# Binder variants against monooxygenase ycnE

The target is monooxygenase ycnE from Rothia.

Target sequence: MIGVYAGVSVKPEHVEEFLASTPALVEASRKDAGNISYDFGPATGVPPAGEPRVFAFIERWESQQALEAHMATEHFGTAVKTWEPLLAAELDVRIFEM

Starting minibinder sequence: LARLERLIEELRRAEPEEVVRVADEGLRLLVSEGNLSRELYEVFRRHLRENDDADLLRAQNYQFLKPIAMRVRAERERRAAQ

In silico complex, binder last:
């Protein structure tokens, strides 16, 4: 089983646009073959005004191959393209065996 | 590995007309090293050939290649420490 942490740092002026993109991605990703779970939520705490907002995707996949196939989907590509101008930093993606 | 890491950095900065070439080179390198199946490569390759949105292709392939390279480097460092 593969676990994924994807940390997302979002420019404060773009948080609404970023959040609008997430329900469709979560729904589609949960239907991808080999998805065990696909969850999204904000980091706890509220950052000072003008500072980035932090969110995470927390995922479980049956195999590395299932994770790789997910990253080849149109909904994945659309999401990461949409996010590129919205993020304050590169995605922080970490992959775990579990 | 060093070549893959250079391709990933090149992809991040690639001009739109270079995105497909750089991404494909990175994907083929993964296949040749046993880090990507031929079947999944064909999925990515079809995407590269049929999609004309260079920004989408750059973002998708960067997010795919980067974590794989990090995993491969971590595995090599772990073996070197044994």

All structures and binding outcomes here are computed predictions, with no laboratory measurements behind them.

## Helices 3 and 4 of the binder

Problem: Take the starting design as the template, the best design so far. With the M70L replacement, is the binder predicted to become less sticky toward the target?

Solution: No, it is predicted to be about equally sticky, and the template stays. Neither methionine nor leucine at this helix 4 position keeps a steady contact with the target. Elsewhere, binder H47 gains a hydrogen bond to the backbone of target A72, without evident benefit.

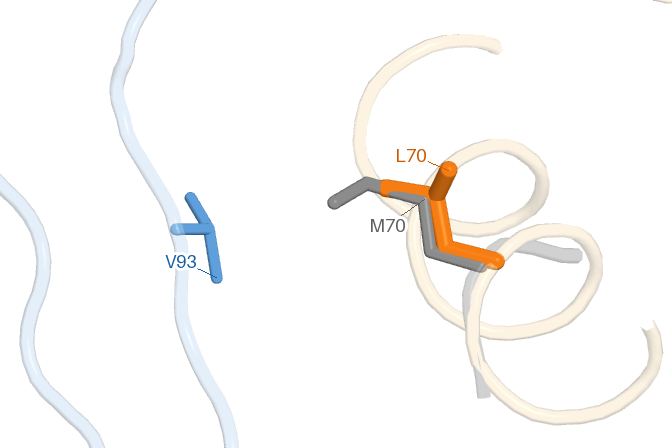
M70L is shown near target V93, with the old side chain gray, the new one orange and target residues blue. Here and below, any dashes link polar atoms that lie close in one sampled model; some don't hold up in repeat predictions, and the text doesn't count them.

Problem: Does the A59S variant still hold onto the target as well as before?

Solution: No, its predicted hold is far weaker, and the template keeps alanine. Binder A59, in helix 4, nestles against target V80 and K81, whereas the serine variant cannot be placed reliably. A hydroxyl may be costly to bury in so snug a spot.

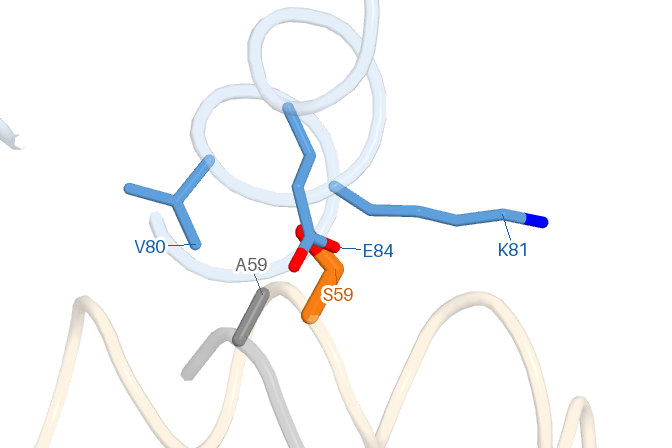
A59S is laid onto the template's pose beside target V80, K81 and E84.

Problem: Before F44W goes on the order sheet, is it expected to hurt binding?

Solution: Yes, predicted binding suffers, so it is left out. At this helix 3 position, both rings rest against target M71 and A72. The unchanged contacts do not explain the loss, though the larger indole may fit less comfortably.

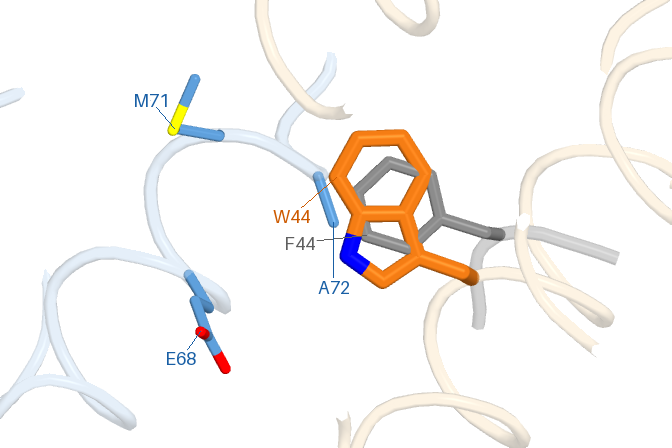
F44W is shown with target E68, M71 and A72.

Problem: With Q60Y, does the binder become less sticky?

Solution: Yes, far less sticky in the prediction, so glutamine stays. Binder Q60, in helix 4, hydrogen-bonds to the backbone of target M71 and T73 and lies against target F76 and G77. The tyrosine variant has no dependable bound arrangement, probably because a rigid ring cannot reproduce the bonds of a slender amide.

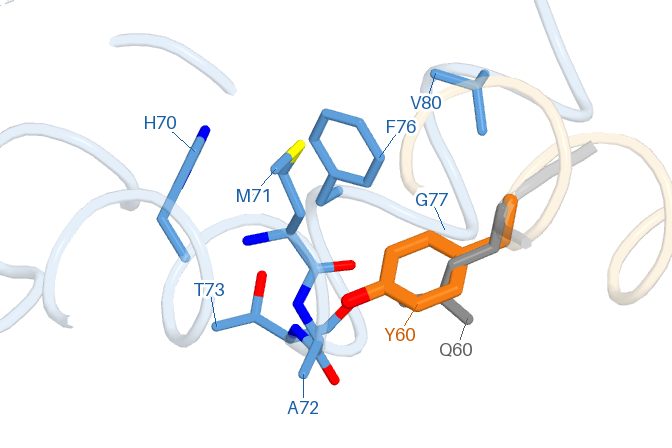
Q60Y is overlaid on the template's pose among target residues including M71, T73, F76 and G77.

Problem: Does the Q60I variant hold on as well as the template?

Solution: No, it is predicted to hold on far less well and is dropped. No convincing complex emerges. Isoleucine is much smaller than tyrosine, yet its side chain cannot hydrogen-bond at all, which suggests that losing glutamine's bonds matters apart from any added bulk.

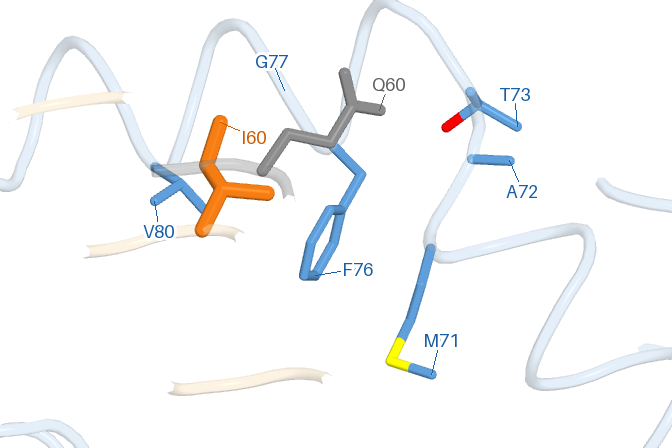
Q60I appears with target M71, A72, T73, F76, G77 and V80.

Problem: Would ordering the binder with I68V mean a loss of binding?

Solution: No, it actually helps predicted binding, and this variant becomes the template. Binder I68, in helix 4, only grazes target E68, and the shorter valine has no lasting contact with the target. The contacts leave this gain unexplained.

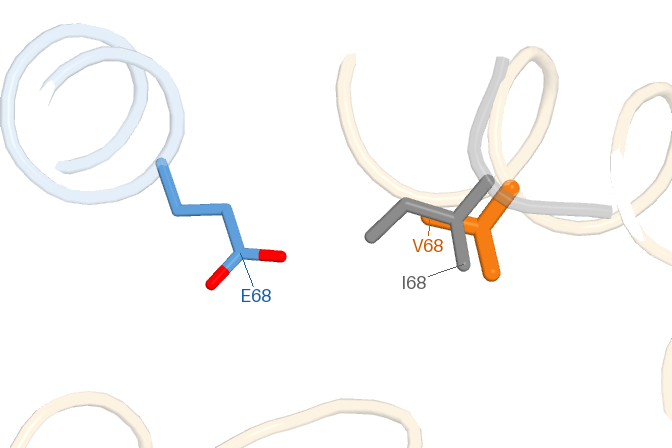
I68V is shown next to target E68.

## Around the target's G77 and K81

Problem: Does A59R make the binder less sticky toward the target?

Solution: Yes, it is computed to be far less sticky and is set aside. In the current template, binder A59 sits against target V80; with arginine, the binder's placement is uncertain. Since serine also fares badly, the position appears to need a side chain that is both small and nonpolar.

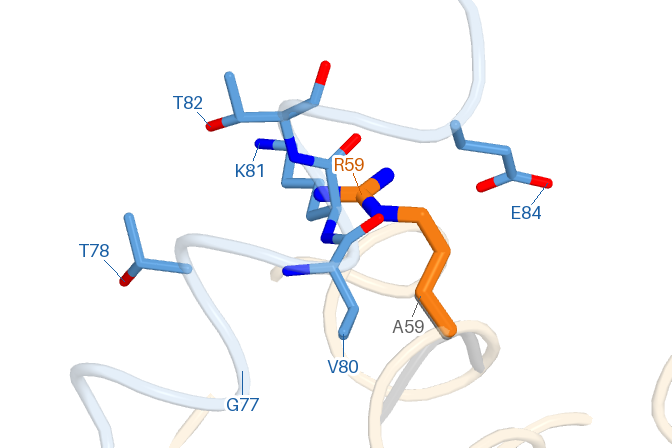
A59R is superimposed on the template's pose near target residues including G77, V80, K81 and E84.

Problem: With Q60L, does the binder keep its hold?

Solution: No, its modelled hold is far poorer, and the template is unchanged. Binder Q60 now bonds to the backbone of target M71, A72 and T73, while the leucine variant yields no trustworthy complex. Leucine is close to glutamine in size, strengthening the inference that the amide itself is needed.

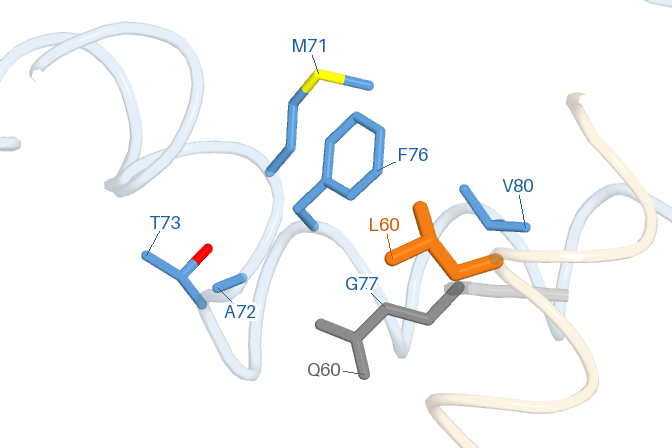
Q60L is drawn with target M71, A72, T73, F76, G77 and V80.

Problem: Before L56F joins the order, does it hurt binding?

Solution: No, it improves predicted binding and enters the template alongside I68V. At this helix 4 position, leucine touches target G77 and K81, whereas phenylalanine covers target E74, G77 and T78. Glycine has no side chain, so it plausibly leaves a shallow patch that suits a flat ring. Binder Q60 also trades contact with target F76 for contact with target A72.

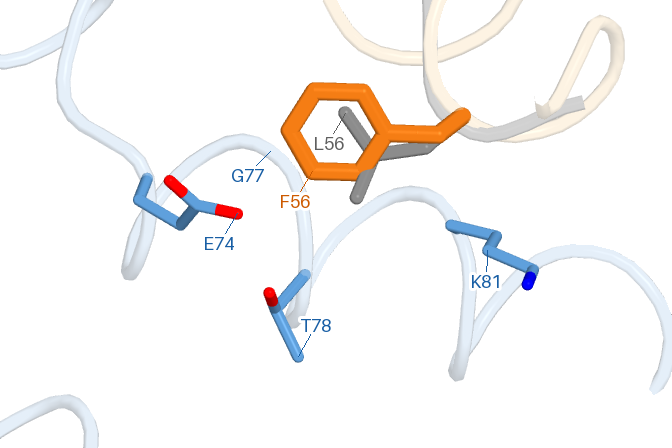
L56F is shown with target E74, G77, T78 and K81.

Problem: Is the F56K variant less sticky than the template?

Solution: Yes, far less sticky by prediction, so phenylalanine remains. The ring lies across target E74, G77 and T78, but the lysine variant cannot be positioned with confidence. Although lysine might in principle pair with target E74, it lacks a broad face and could be repelled by target K81.

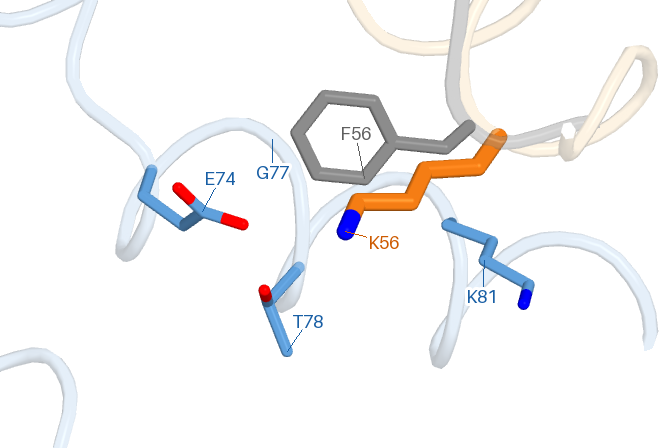
F56K is laid onto the template's pose by target E74, G77, T78 and K81.

Problem: Does the D53H variant still grip the target as well as before?

Solution: No, its predicted grip is far weaker, and it is not kept. Binder D53, in a loop, forms a salt bridge with target K81. Histidine gives no reliable bound structure, probably because its mostly neutral ring cannot supply the negative charge.

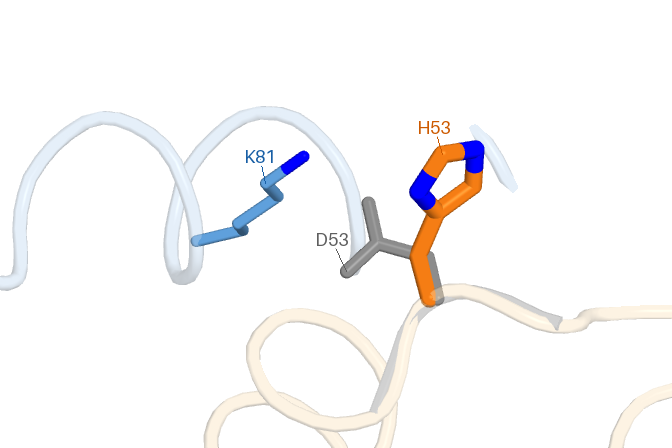
D53H is overlaid on the template's pose beside target K81.

## Patches near the target's E90, A72 and G77

Problem: If Q63Y goes on the order sheet, does binding suffer?

Solution: No, it is predicted to be essentially neutral, and the template stays. Binder Q63, in helix 4, meets target F76, V80 and L91. Tyrosine keeps these neighbours, reaches target E90 and hydrogen-bonds to the backbone of target L91. Binder F56 and P67 pick up target K81 and I95 respectively, while binder Q60 stops resting on target A72. Added contacts need not make a better design.

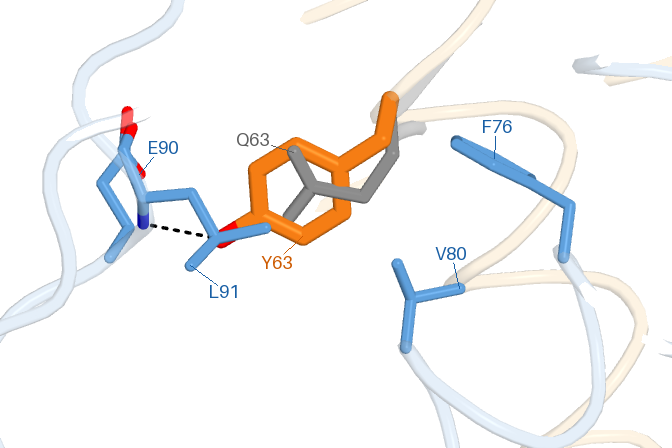
Q63Y is shown among target F76, V80, E90 and L91.

Problem: With F44Y, does the binder lose stickiness?

Solution: Yes, the predicted loss is large, and phenylalanine is retained. Tyrosine preserves the contacts with target M71 and A72 and adds hydrogen bonds to the backbone of target E68 and A72, so contacts alone do not account for the result. Together with F44W, it suggests little tolerance for extra size or polarity here.

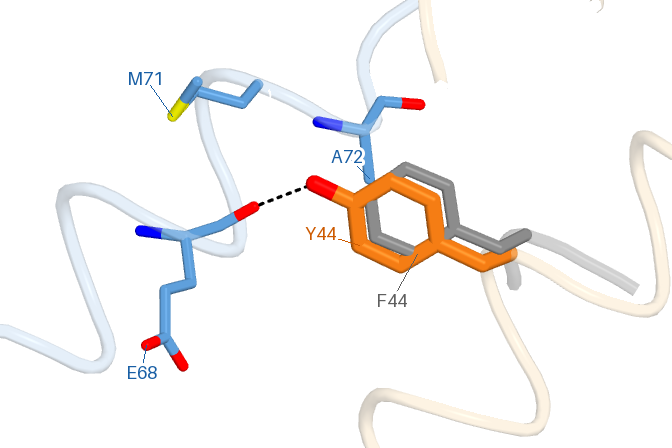
F44Y appears beside target E68, M71 and A72.

Problem: Does the R12H variant hold onto the target as well as before?

Solution: Yes, about as well in the prediction, leaving the template as it is. Either residue at this helix 1 position merely brushes target E90. Binder Q63 loses touch with target L91, and binder P67 with target V93, at no apparent cost.

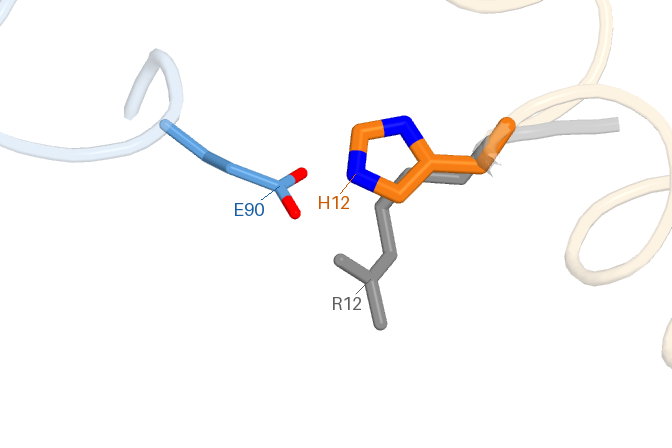
R12H is shown near target E90.

Problem: Before F56Y is ordered, should it be expected to hurt binding?

Solution: No, its computed effect is essentially neutral, and phenylalanine stays. Tyrosine still covers target G77 and T78, exchanging target E74 for K81, while binder H47 comes against target A72. The similar outcomes suggest that the aromatic face is what counts here.

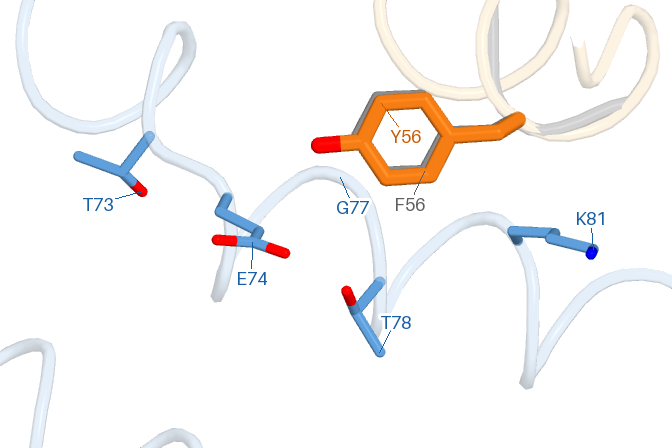
F56Y is drawn with target T73, E74, G77, T78 and K81.

## The C-terminal stretch of binder helix 4

Problem: With M70R, does the binder become less sticky?

Solution: No, it is modelled as about equally sticky, and the template is unchanged. Methionine skims target V93, while arginine brings its positive charge close to target R94. Any repulsion may be softened by water at this edge of the interface.

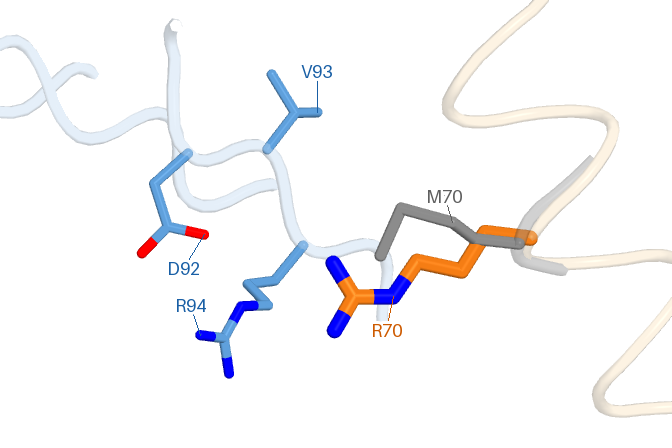
M70R is shown by target D92, V93 and R94.

Problem: Does the P67V variant still hold on as well as the template?

Solution: Yes, and it is predicted to hold on far better, so it becomes the template. Proline touches target V93, whereas valine settles against target M71. Binder F56 gains target K81, binder M70 gains target I95, and binder Q63 loses target L91. Proline lacks the backbone NH used in helical hydrogen bonds, so valine may steady helix 4 as well as supply a nonpolar contact. This variant cannot separate the two effects.

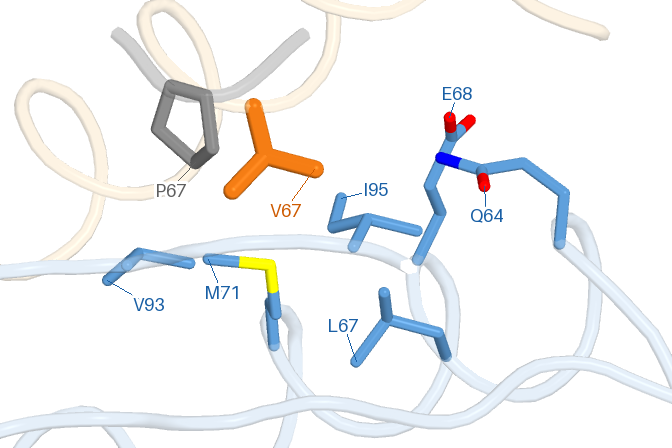
P67V is shown among target Q64, L67, E68, M71, V93 and I95.

Problem: Before R71H goes on the order sheet, does it hurt binding?

Solution: No, predicted binding is essentially unchanged, and arginine stays. Both side chains contact target Q64, but histidine gives up the salt bridge to target E68, which binder V68 now touches. That bridge appears dispensable, or its loss is offset.

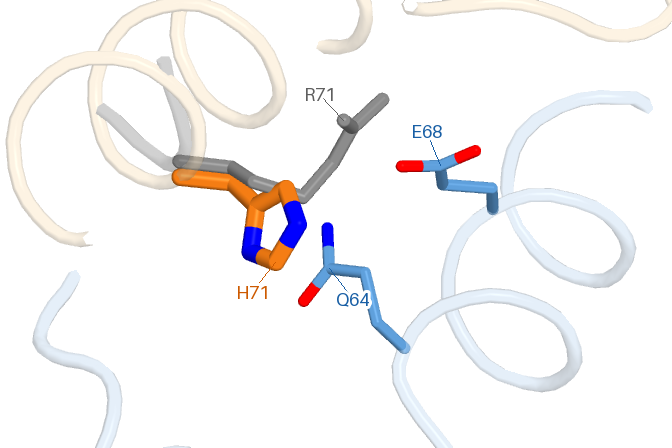
R71H appears with target Q64 and E68.

## The whole interface

The best design overall is L56F+P67V+I68V. It is predicted to bind far better than the starting design, and its interface is modelled with confidence.

Final sequence: LARLERLIEELRRAEPEEVVRVADEGLRLLVSEGNLSRELYEVFRRHLRENDDADFLRAQNYQFLKVVAMRVRAERERRAAQ

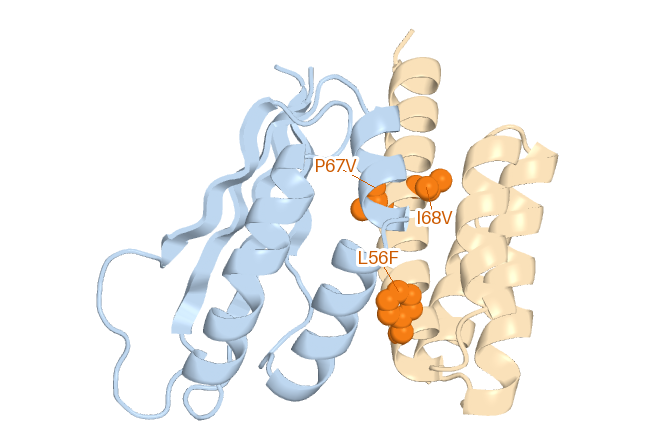
The final complex shows the target in pale blue and the binder in pale orange, with the side chains of L56F+P67V+I68V as orange spheres.

The predictions favor a binder that lays helix 4 along the target, supported by helix 3. Two polar residues appear central: glutamine at binder position 60, bonding to the backbone of target M71, A72 and T73, and aspartate at binder position 53, pairing with target K81. Around them, the binder does best with alanine at 59, phenylalanine at 44, phenylalanine or tyrosine at 56, and valine at 67. Valine is also preferred to isoleucine at 68, for reasons the contacts do not reveal. Binder L40, D55, Y62, F64 and K66 touch the target too, but their importance is untested.

In the binder, the predictions disfavor serine or arginine at 59, aliphatic or aromatic substitutes for the amide at 60, histidine at 53, lysine at 56, larger rings at 44 and proline at 67. Binder positions 12, 63, 70 and 71 tolerate the replacements tried. An extra hydrogen bond alone is a poor reason to choose a side chain for this target, since tyrosine's new bonding brings no predicted gain at 63 and accompanies a large predicted loss at 44.